# Designing a minibinder for a DUF1398 domain-containing protein

The target is a DUF1398 domain-containing protein from Alphaproteobacteria.

Target sequence: MHNHVKSIVEECSKGSEENRLNFPQVIAKLAEAGVEGYFADLRRSNKIYYLPDGTSIEMASAPVEFPVAATFDATGVETAVRQAQRSEITYRIFCESVMAAGCAGYLVSLPGRRVVYFGRTAELHVEHFPSAN

Starting binder sequence: NYELGQRLASALFRMLKENGASPEAKDEAPRLYRNFMKSAENPKNAKKAMKEFKRKVRELLKKNGLSDDDEELKELLQ

Backbone model:
Amino acid sequence: MHNHVKSIVEECSKGSEENRLNFPQVIAKLAEAGVEGYFADLRRSNKIYYLPDGTSIEMASAPVEFPVAATFDATGVETAVRQAQRSEITYRIFCESVMAAGCAGYLVSLPGRRVVYFGRTAELHVEHFPSAN
Amino acid sequence: NYELGQRLASALFRMLKENGASPEAKDEAPRLYRNFMKSAENPKNAKKAMKEFKRKVRELLKKNGLSDDDEELKELLQ
């Protein structure tokens, strides 16, 4: 039943890692597929995509063998987000950059139109989706 | 550029991990990379930021009794 959704999730994950899809393109595809949001676990190198019916799809990510800093630096996360938004860094470098800033993972919510980046001590930094101007 | 910075940071972390560096030393590697990324955000500062990053990497290796004899690290620190 969810084979079509799983195919789209796989393309979003692979496309992002291969730098063929940027974040807005990923969000558009996930929204069209009916995905509610996803959680990226940077220490485990996986993502879990959530559907409104309570089911989920787990996707392995390319491993990032880089440490998550003990101290959370929201400014460092913001810097990496801006660099990614400007297409100045690859997804791999983005992951390493936010991990260096203490980010252990992030939650994307399509209805909430935001990403929550969180640290090992539960500090957080919220990035809202750009306005639809 | 960012790719070179990432390679240097990864090589630094590898060296610290393989040589059993303290948790404090291993946490310093991401801190140095984070500082480099912040400084390099302004393209006018990119060369200066890379130079400072390399200097800090050499200092951290020396503080932990490690050299830059490793072929990959030696190349990246040039």
């Amino acid at each position: 039943m969810h084979n079509h959704v799983k195919s789209i999730v796989e393309e979003c994950s692979k496309g992002s890692e291969e730098n063929r899809l940027n974040f807005p393109q990923v969000i558009a595809k996930l929204a069209e597929a009916g995905v509610e949001g996803y959680f990226a676990d940077l220490r485990r190198s996986n993502k879990i995509y959530y559907l409104p019916d309570g089911t989920s799809i787990e996707m392995a990510s390319a491993p990032v063998e880089f440490p998550v800093a003990a101290t959370f630096d929201a400014t460092g996360v913001e810097t990496a987000v801006r660099q990614a938004q400007r297409s100045e860094i690859t997804y791999r470098i983005f992951c390493e950059s936010v991990m260096a800033a203490g980010c252990a993972g992030y939650l994307v919510s399509l209805p909430g139109r935001r990403v929550v980046y969180f640290g090992r001590t539960a500090e957080l930094h919220v990035e809202h989706f750009p306005s639809a101007n | 550029n960012y790719e070179l910075g990432q390679r240097l940071a990864s090589a630094l972390f590898r060296m610290l991990k393989e040589n059993g560096a303290s948790p404090e030393a291993k946490d310093e590697a991401p801190r140095l990379y984070r500082n480099f990324m912040k400084s390099a955000e302004n393209p006018k500062n990119a060369k200066k930021a890379m130079k400072e990053f390399k200097r800090k990497v050499r200092e951290l290796l020396k503080k932990n009794g490690l050299s830059d004899d490793d072929e990959e690290l030696k190349e990246l620190l040039q």

All structures and binding effects here are computed estimates that only experiments could confirm.

## P30→A

Q: Which way does predicted affinity move with P30→A, in binder helix 2?

A: Sharply upward, and this variant becomes the parent sequence. Proline packs against target F66, P67, A69 and A100. Alanine keeps only A100, while binder F13 gains target F66 and binder Y33 shifts from target E96 to A100. Removing the rigid ring may let the helices settle better.

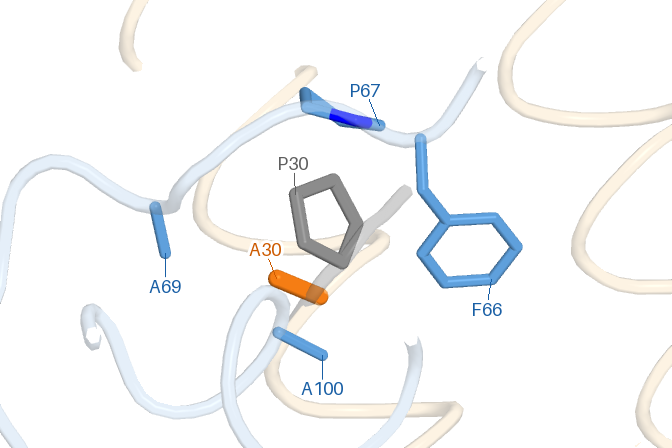
P30→A beside target F66, P67, A69 and A100, with the old side chain gray, the new one orange and target residues blue. The close-ups each come from a single predicted structure, whose polar contacts are dashed; the text counts only contacts that most of the models share.

## L4→R

Q: If L4→R in helix 1 were the only difference from the parent sequence, would predicted binding stay the same?

A: No, it would fall steeply, with no reliable bound arrangement. Leucine has no steady target contact, so the interface offers no explanation. It may support the binder's own fold.

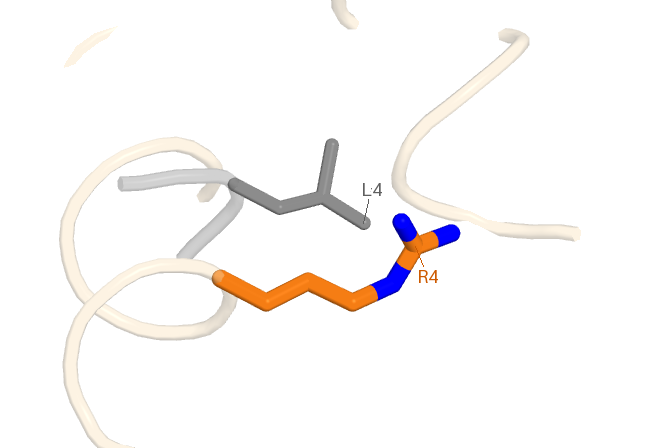
L4→R, with no target residue near enough to draw.

## D27→N

Q: Is D27→N in helix 2 neutral for predicted binding?

A: No, it is very detrimental. Aspartate hydrogen-bonds to target T71 and the backbone of A70, whereas the variant cannot be placed with confidence. Asparagine is similar in size, suggesting that the charged carboxylate matters.

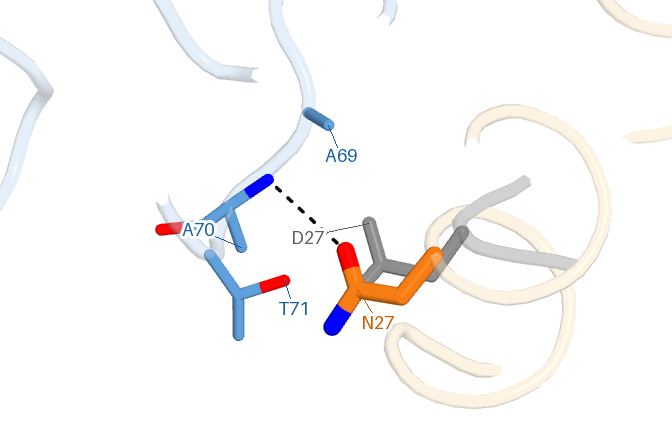
D27→N near target A69, A70 and T71.

## K38→R

Q: Where does K38→R in helix 2 take the predicted affinity?

A: It stays about level, and lysine is retained. Lysine grazes target T79 and Q83, and arginine grazes T75 and T79. One long, positive side chain apparently substitutes for another.

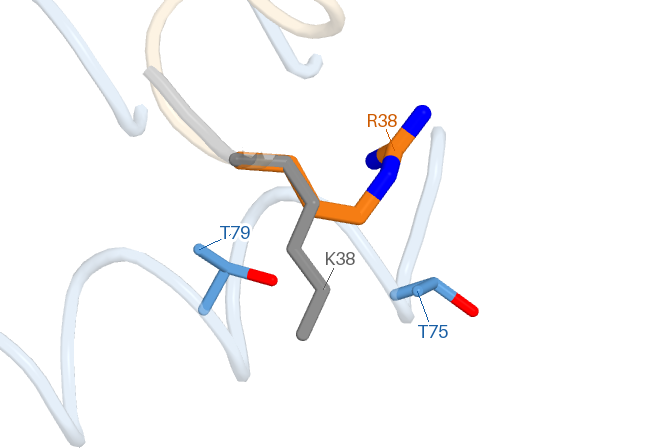
K38→R near target T75 and T79.

## Y2→H/Q6→V

Q: With only Y2→H/Q6→V changed, both in helix 1, would predicted binding hold steady?

A: No, it would drop greatly, leaving the docking uncertain. Tyrosine lies against target Q83, E88 and I89 and hydrogen-bonds to E88. Glutamine touches target I93 and hydrogen-bonds to E96. Histidine offers less surface and valine has no side-chain hydrogen bonds, so either could be responsible.

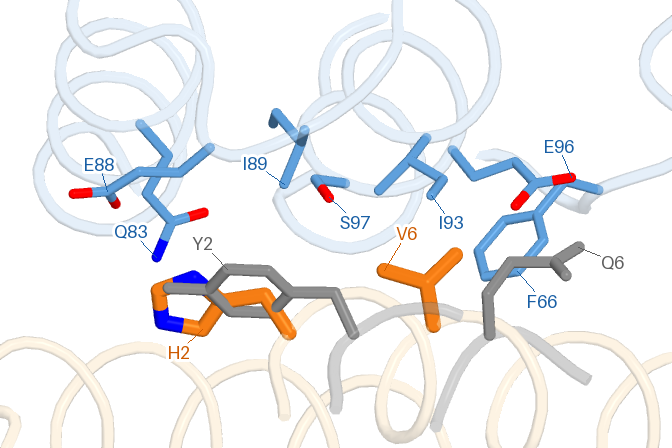
Y2→H/Q6→V near target F66, Q83, E88, I89, I93, E96 and S97.

## A9→R

Q: Is A9→R in helix 1 expected to be neutral?

A: No, it is strongly harmful, and no dependable complex emerges. Alanine rests on the ring of target F66, probably in a space too tight for arginine.

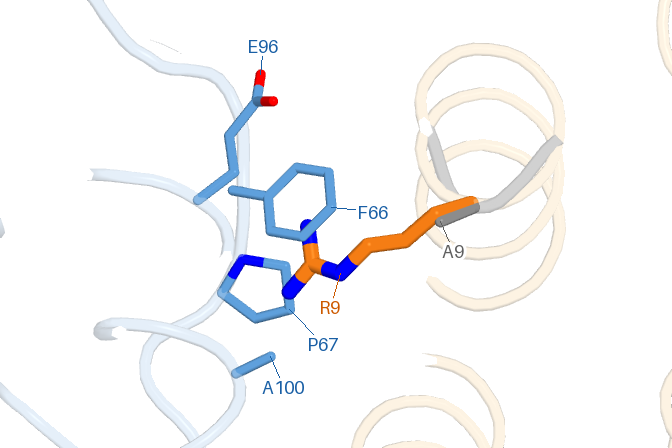
A9→R overlaid on the parent's pose, near target F66, P67, E96 and A100.

## S10→A/R34→K

Q: In which direction does S10→A/R34→K, in helices 1 and 2 respectively, move predicted affinity?

A: Far downward. Serine and alanine both merely brush target F66. Lysine keeps arginine's salt bridge to target D73 and contact with A101, but loses the packing and backbone hydrogen bond at A100. That points toward arginine's longer, branched tip being important, though neither mutation is tested alone.

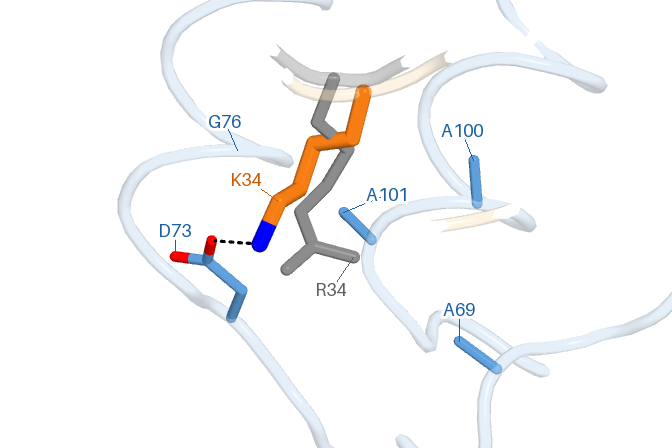
R34→K near target A69, D73, G76, A100 and A101.

## D27→L

Q: Would predicted binding be unchanged if D27→L in helix 2 were the sole difference?

A: No, it would be much weaker, with no trustworthy pose. Leucine cannot make aspartate's hydrogen bonds to target A70 and T71. Together with the asparagine result, this suggests the loop prefers a carboxylate.

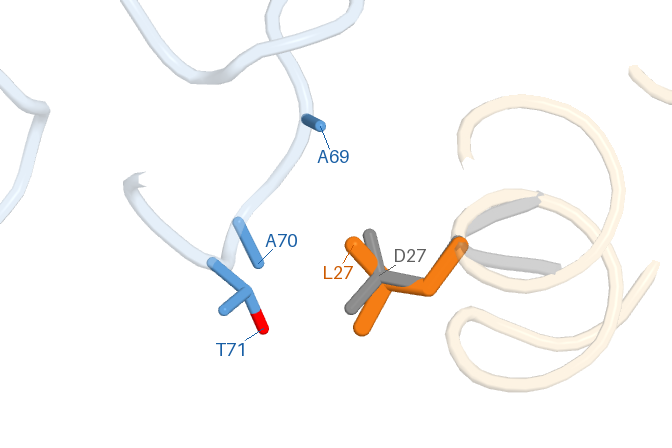
D27→L overlaid on the parent's pose, near target A69, A70 and T71.

## A9→D/E41→D

Q: Is A9→D/E41→D, in helices 1 and 2, a neutral pair in the predictions?

A: No, it is highly detrimental, and the binder's placement becomes unreliable. A charge replaces the methyl group against target F66. The glutamate, which hydrogen-bonds to target Q83 and forms a salt bridge with R86, is shortened. Burying a charge seems the likelier problem, but the effects are not separated.

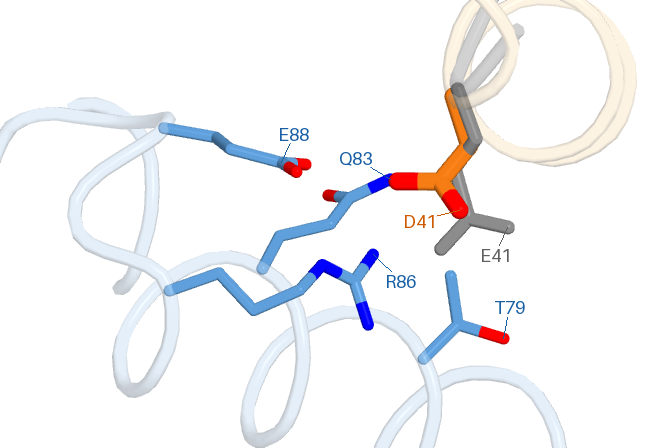
E41→D overlaid on the parent's pose, near target T79, Q83, R86 and E88.

## F13→W/A30→D

Q: How does predicted affinity respond to F13→W/A30→D, in helices 1 and 2?

A: It plunges, and no convincing pose is found. Phenylalanine packs on target F66 and P67, and alanine on target A100. Extra bulk or a new charge could each disrupt this nonpolar patch.

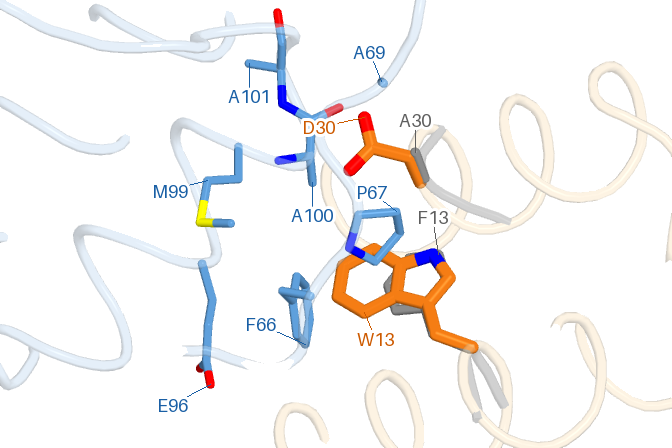
F13→W/A30→D overlaid on the parent's pose, near target F66, P67, A69, E96, M99, A100 and A101.

## Q6→S

Q: If Q6→S in helix 1 were the only change, would predicted binding remain the same?

A: No, it would rise greatly, making this the new parent sequence. Serine gives up glutamine's packing on target I93 and E96, but keeps a hydrogen bond to E96 and adds one to R92. Binder E3 now reaches target I93, so the shorter side chain may allow a closer approach.

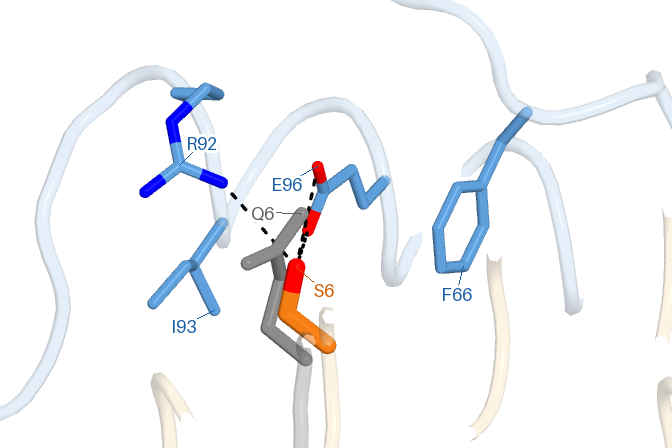
Q6→S near target F66, R92, I93 and E96.

## Y33→F

Q: Is Y33→F in helix 2 neutral as far as predicted binding goes?

A: No, it is detrimental. Phenylalanine keeps tyrosine's packing on target F66 and A100 and adds E96, while binder E3 loses target I93 and binder D27 trades target T71 for A70. The hydroxyl seems useful, though these contacts do not show why.

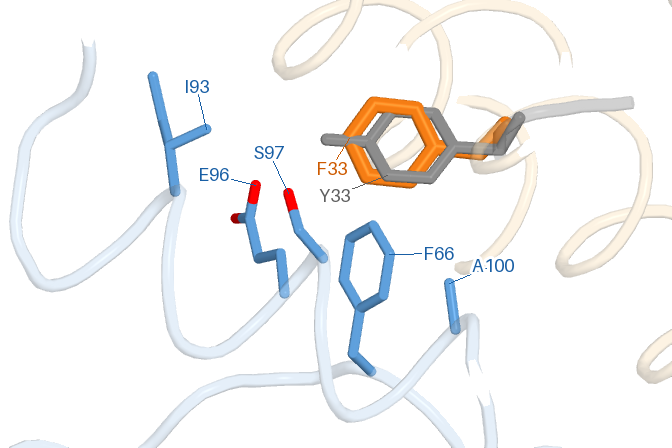
Y33→F near target F66, I93, E96, S97 and A100.

## S10→R

Q: Which way does S10→R in helix 1 shift predicted affinity?

A: Hardly at all, so serine stays. Where serine only skims target F66, arginine packs on F66 and E96 and forms a salt bridge with E96. It also nears target R92, whose like charge may cancel the gain.

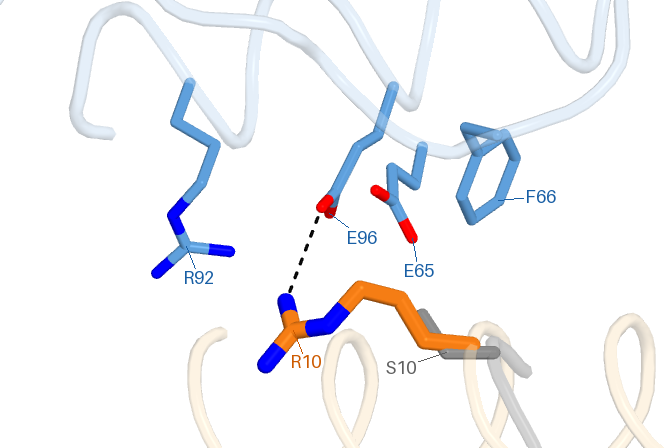
S10→R near target E65, F66, R92 and E96.

## K38→N

Q: Would K38→N alone, in helix 2, leave predicted binding as it is?

A: No, it would weaken considerably. Asparagine hydrogen-bonds to target T79, which lysine only grazes, but binder E3 and D27 lose their contacts with target I93 and T71. Since arginine is tolerated, length or positive charge probably matters more than the new bond.

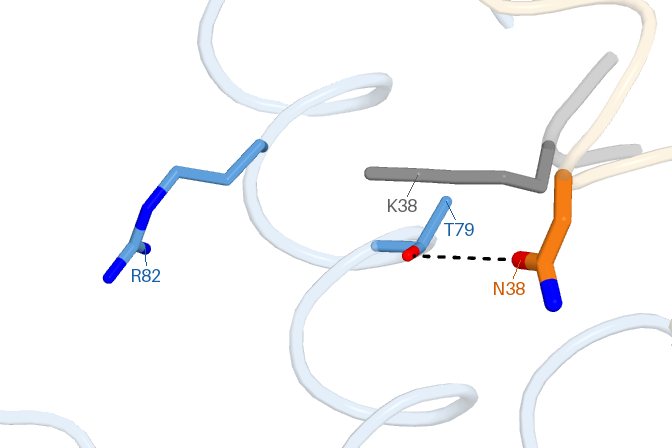
K38→N near target T79 and R82.

## A9→W

Q: Is A9→W in helix 1 predicted to be a neutral change?

A: No, it is very damaging. Alanine sits firmly on target F66, whereas tryptophan makes only glancing contact with F66 and E96. Binder Y33 also loses F66. As with arginine, the side chain appears too large.

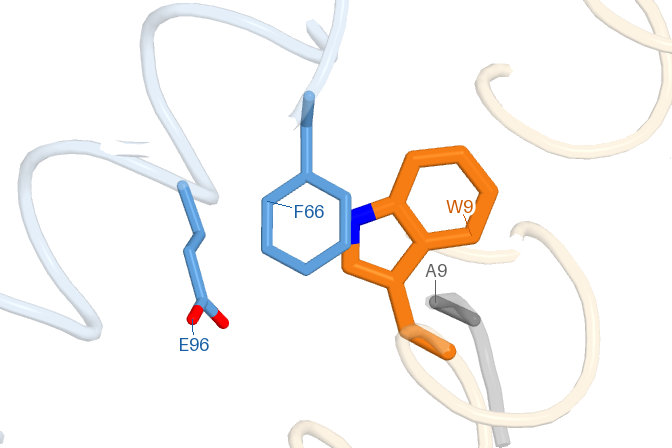
A9→W near target F66 and E96.

## F13→Y/E41→D

Q: Where does predicted affinity go with F13→Y/E41→D, in helices 1 and 2?

A: Upward, and both mutations enter the parent sequence. Tyrosine keeps the packing on target F66 and P67 and adds E65. Aspartate preserves the salt bridge to target R86 and gains T79 packing and a Q83 hydrogen bond, despite approaching negative E88. Neither can be credited alone, but the result further implicates A9→D in the earlier pairing with E41→D.

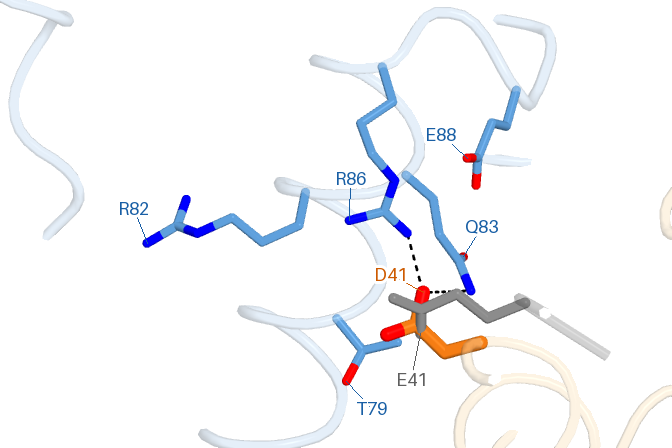
E41→D near target T79, R82, Q83, R86 and E88.

## D41→K

Q: If only D41→K in helix 2 differed, would predicted binding stay the same?

A: No, it would decrease sharply. Lysine still touches target T79 but loses the Q83 hydrogen bond and R86 salt bridge. Facing R86 with another positive charge is probably unfavorable.

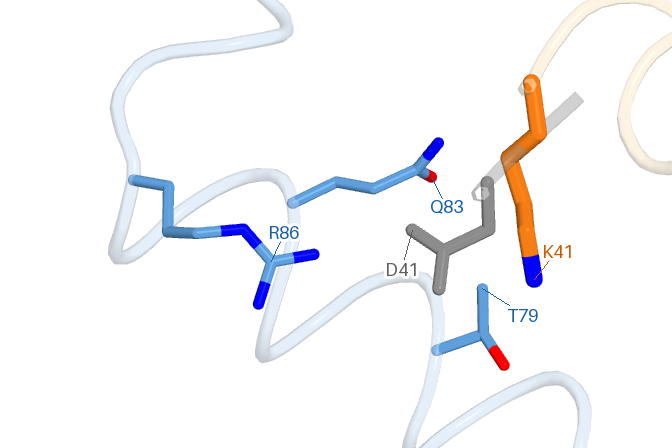
D41→K near target T79, Q83 and R86.

## What this target wants from a binder

The best design carries Q6→S/F13→Y/P30→A/E41→D and is predicted to bind far better than the start, with a confidently modelled interface.

Final binder sequence: NYELGSRLASALYRMLKENGASPEAKDEAARLYRNFMKSADNPKNAKKAMKEFKRKVRELLKKNGLSDDDEELKELLQ

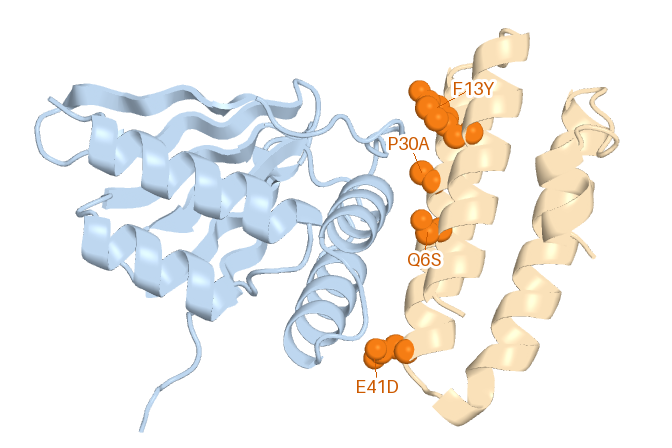
The final complex, with the target pale blue, the binder pale orange and side chains that differ from the start as orange spheres.

Around target F66, P67 and A100, the predictions favor alanine at binder positions 9 and 30, alongside aromatic Y13 and Y33. Binder Y2 covers target Q83, E88 and I89, and the small, polar S6 links target R92 and E96.

They also favor well-placed charges: binder D27 at the target's A70 loop, R34 reaching target D73 and A100, lysine or arginine at position 38, and an acidic residue at 41 facing target R86. The evidence for Y2, Y13, R34 and aspartate over glutamate at 41 comes from paired mutations, so it is less certain.

The predictions argue against bulk or charge at binder position 9, proline at 30, neutral replacements for D27, phenylalanine at 33, asparagine at 38 and lysine at 41. They also disfavor arginine in place of L4, even though that leucine has no steady contact with the target.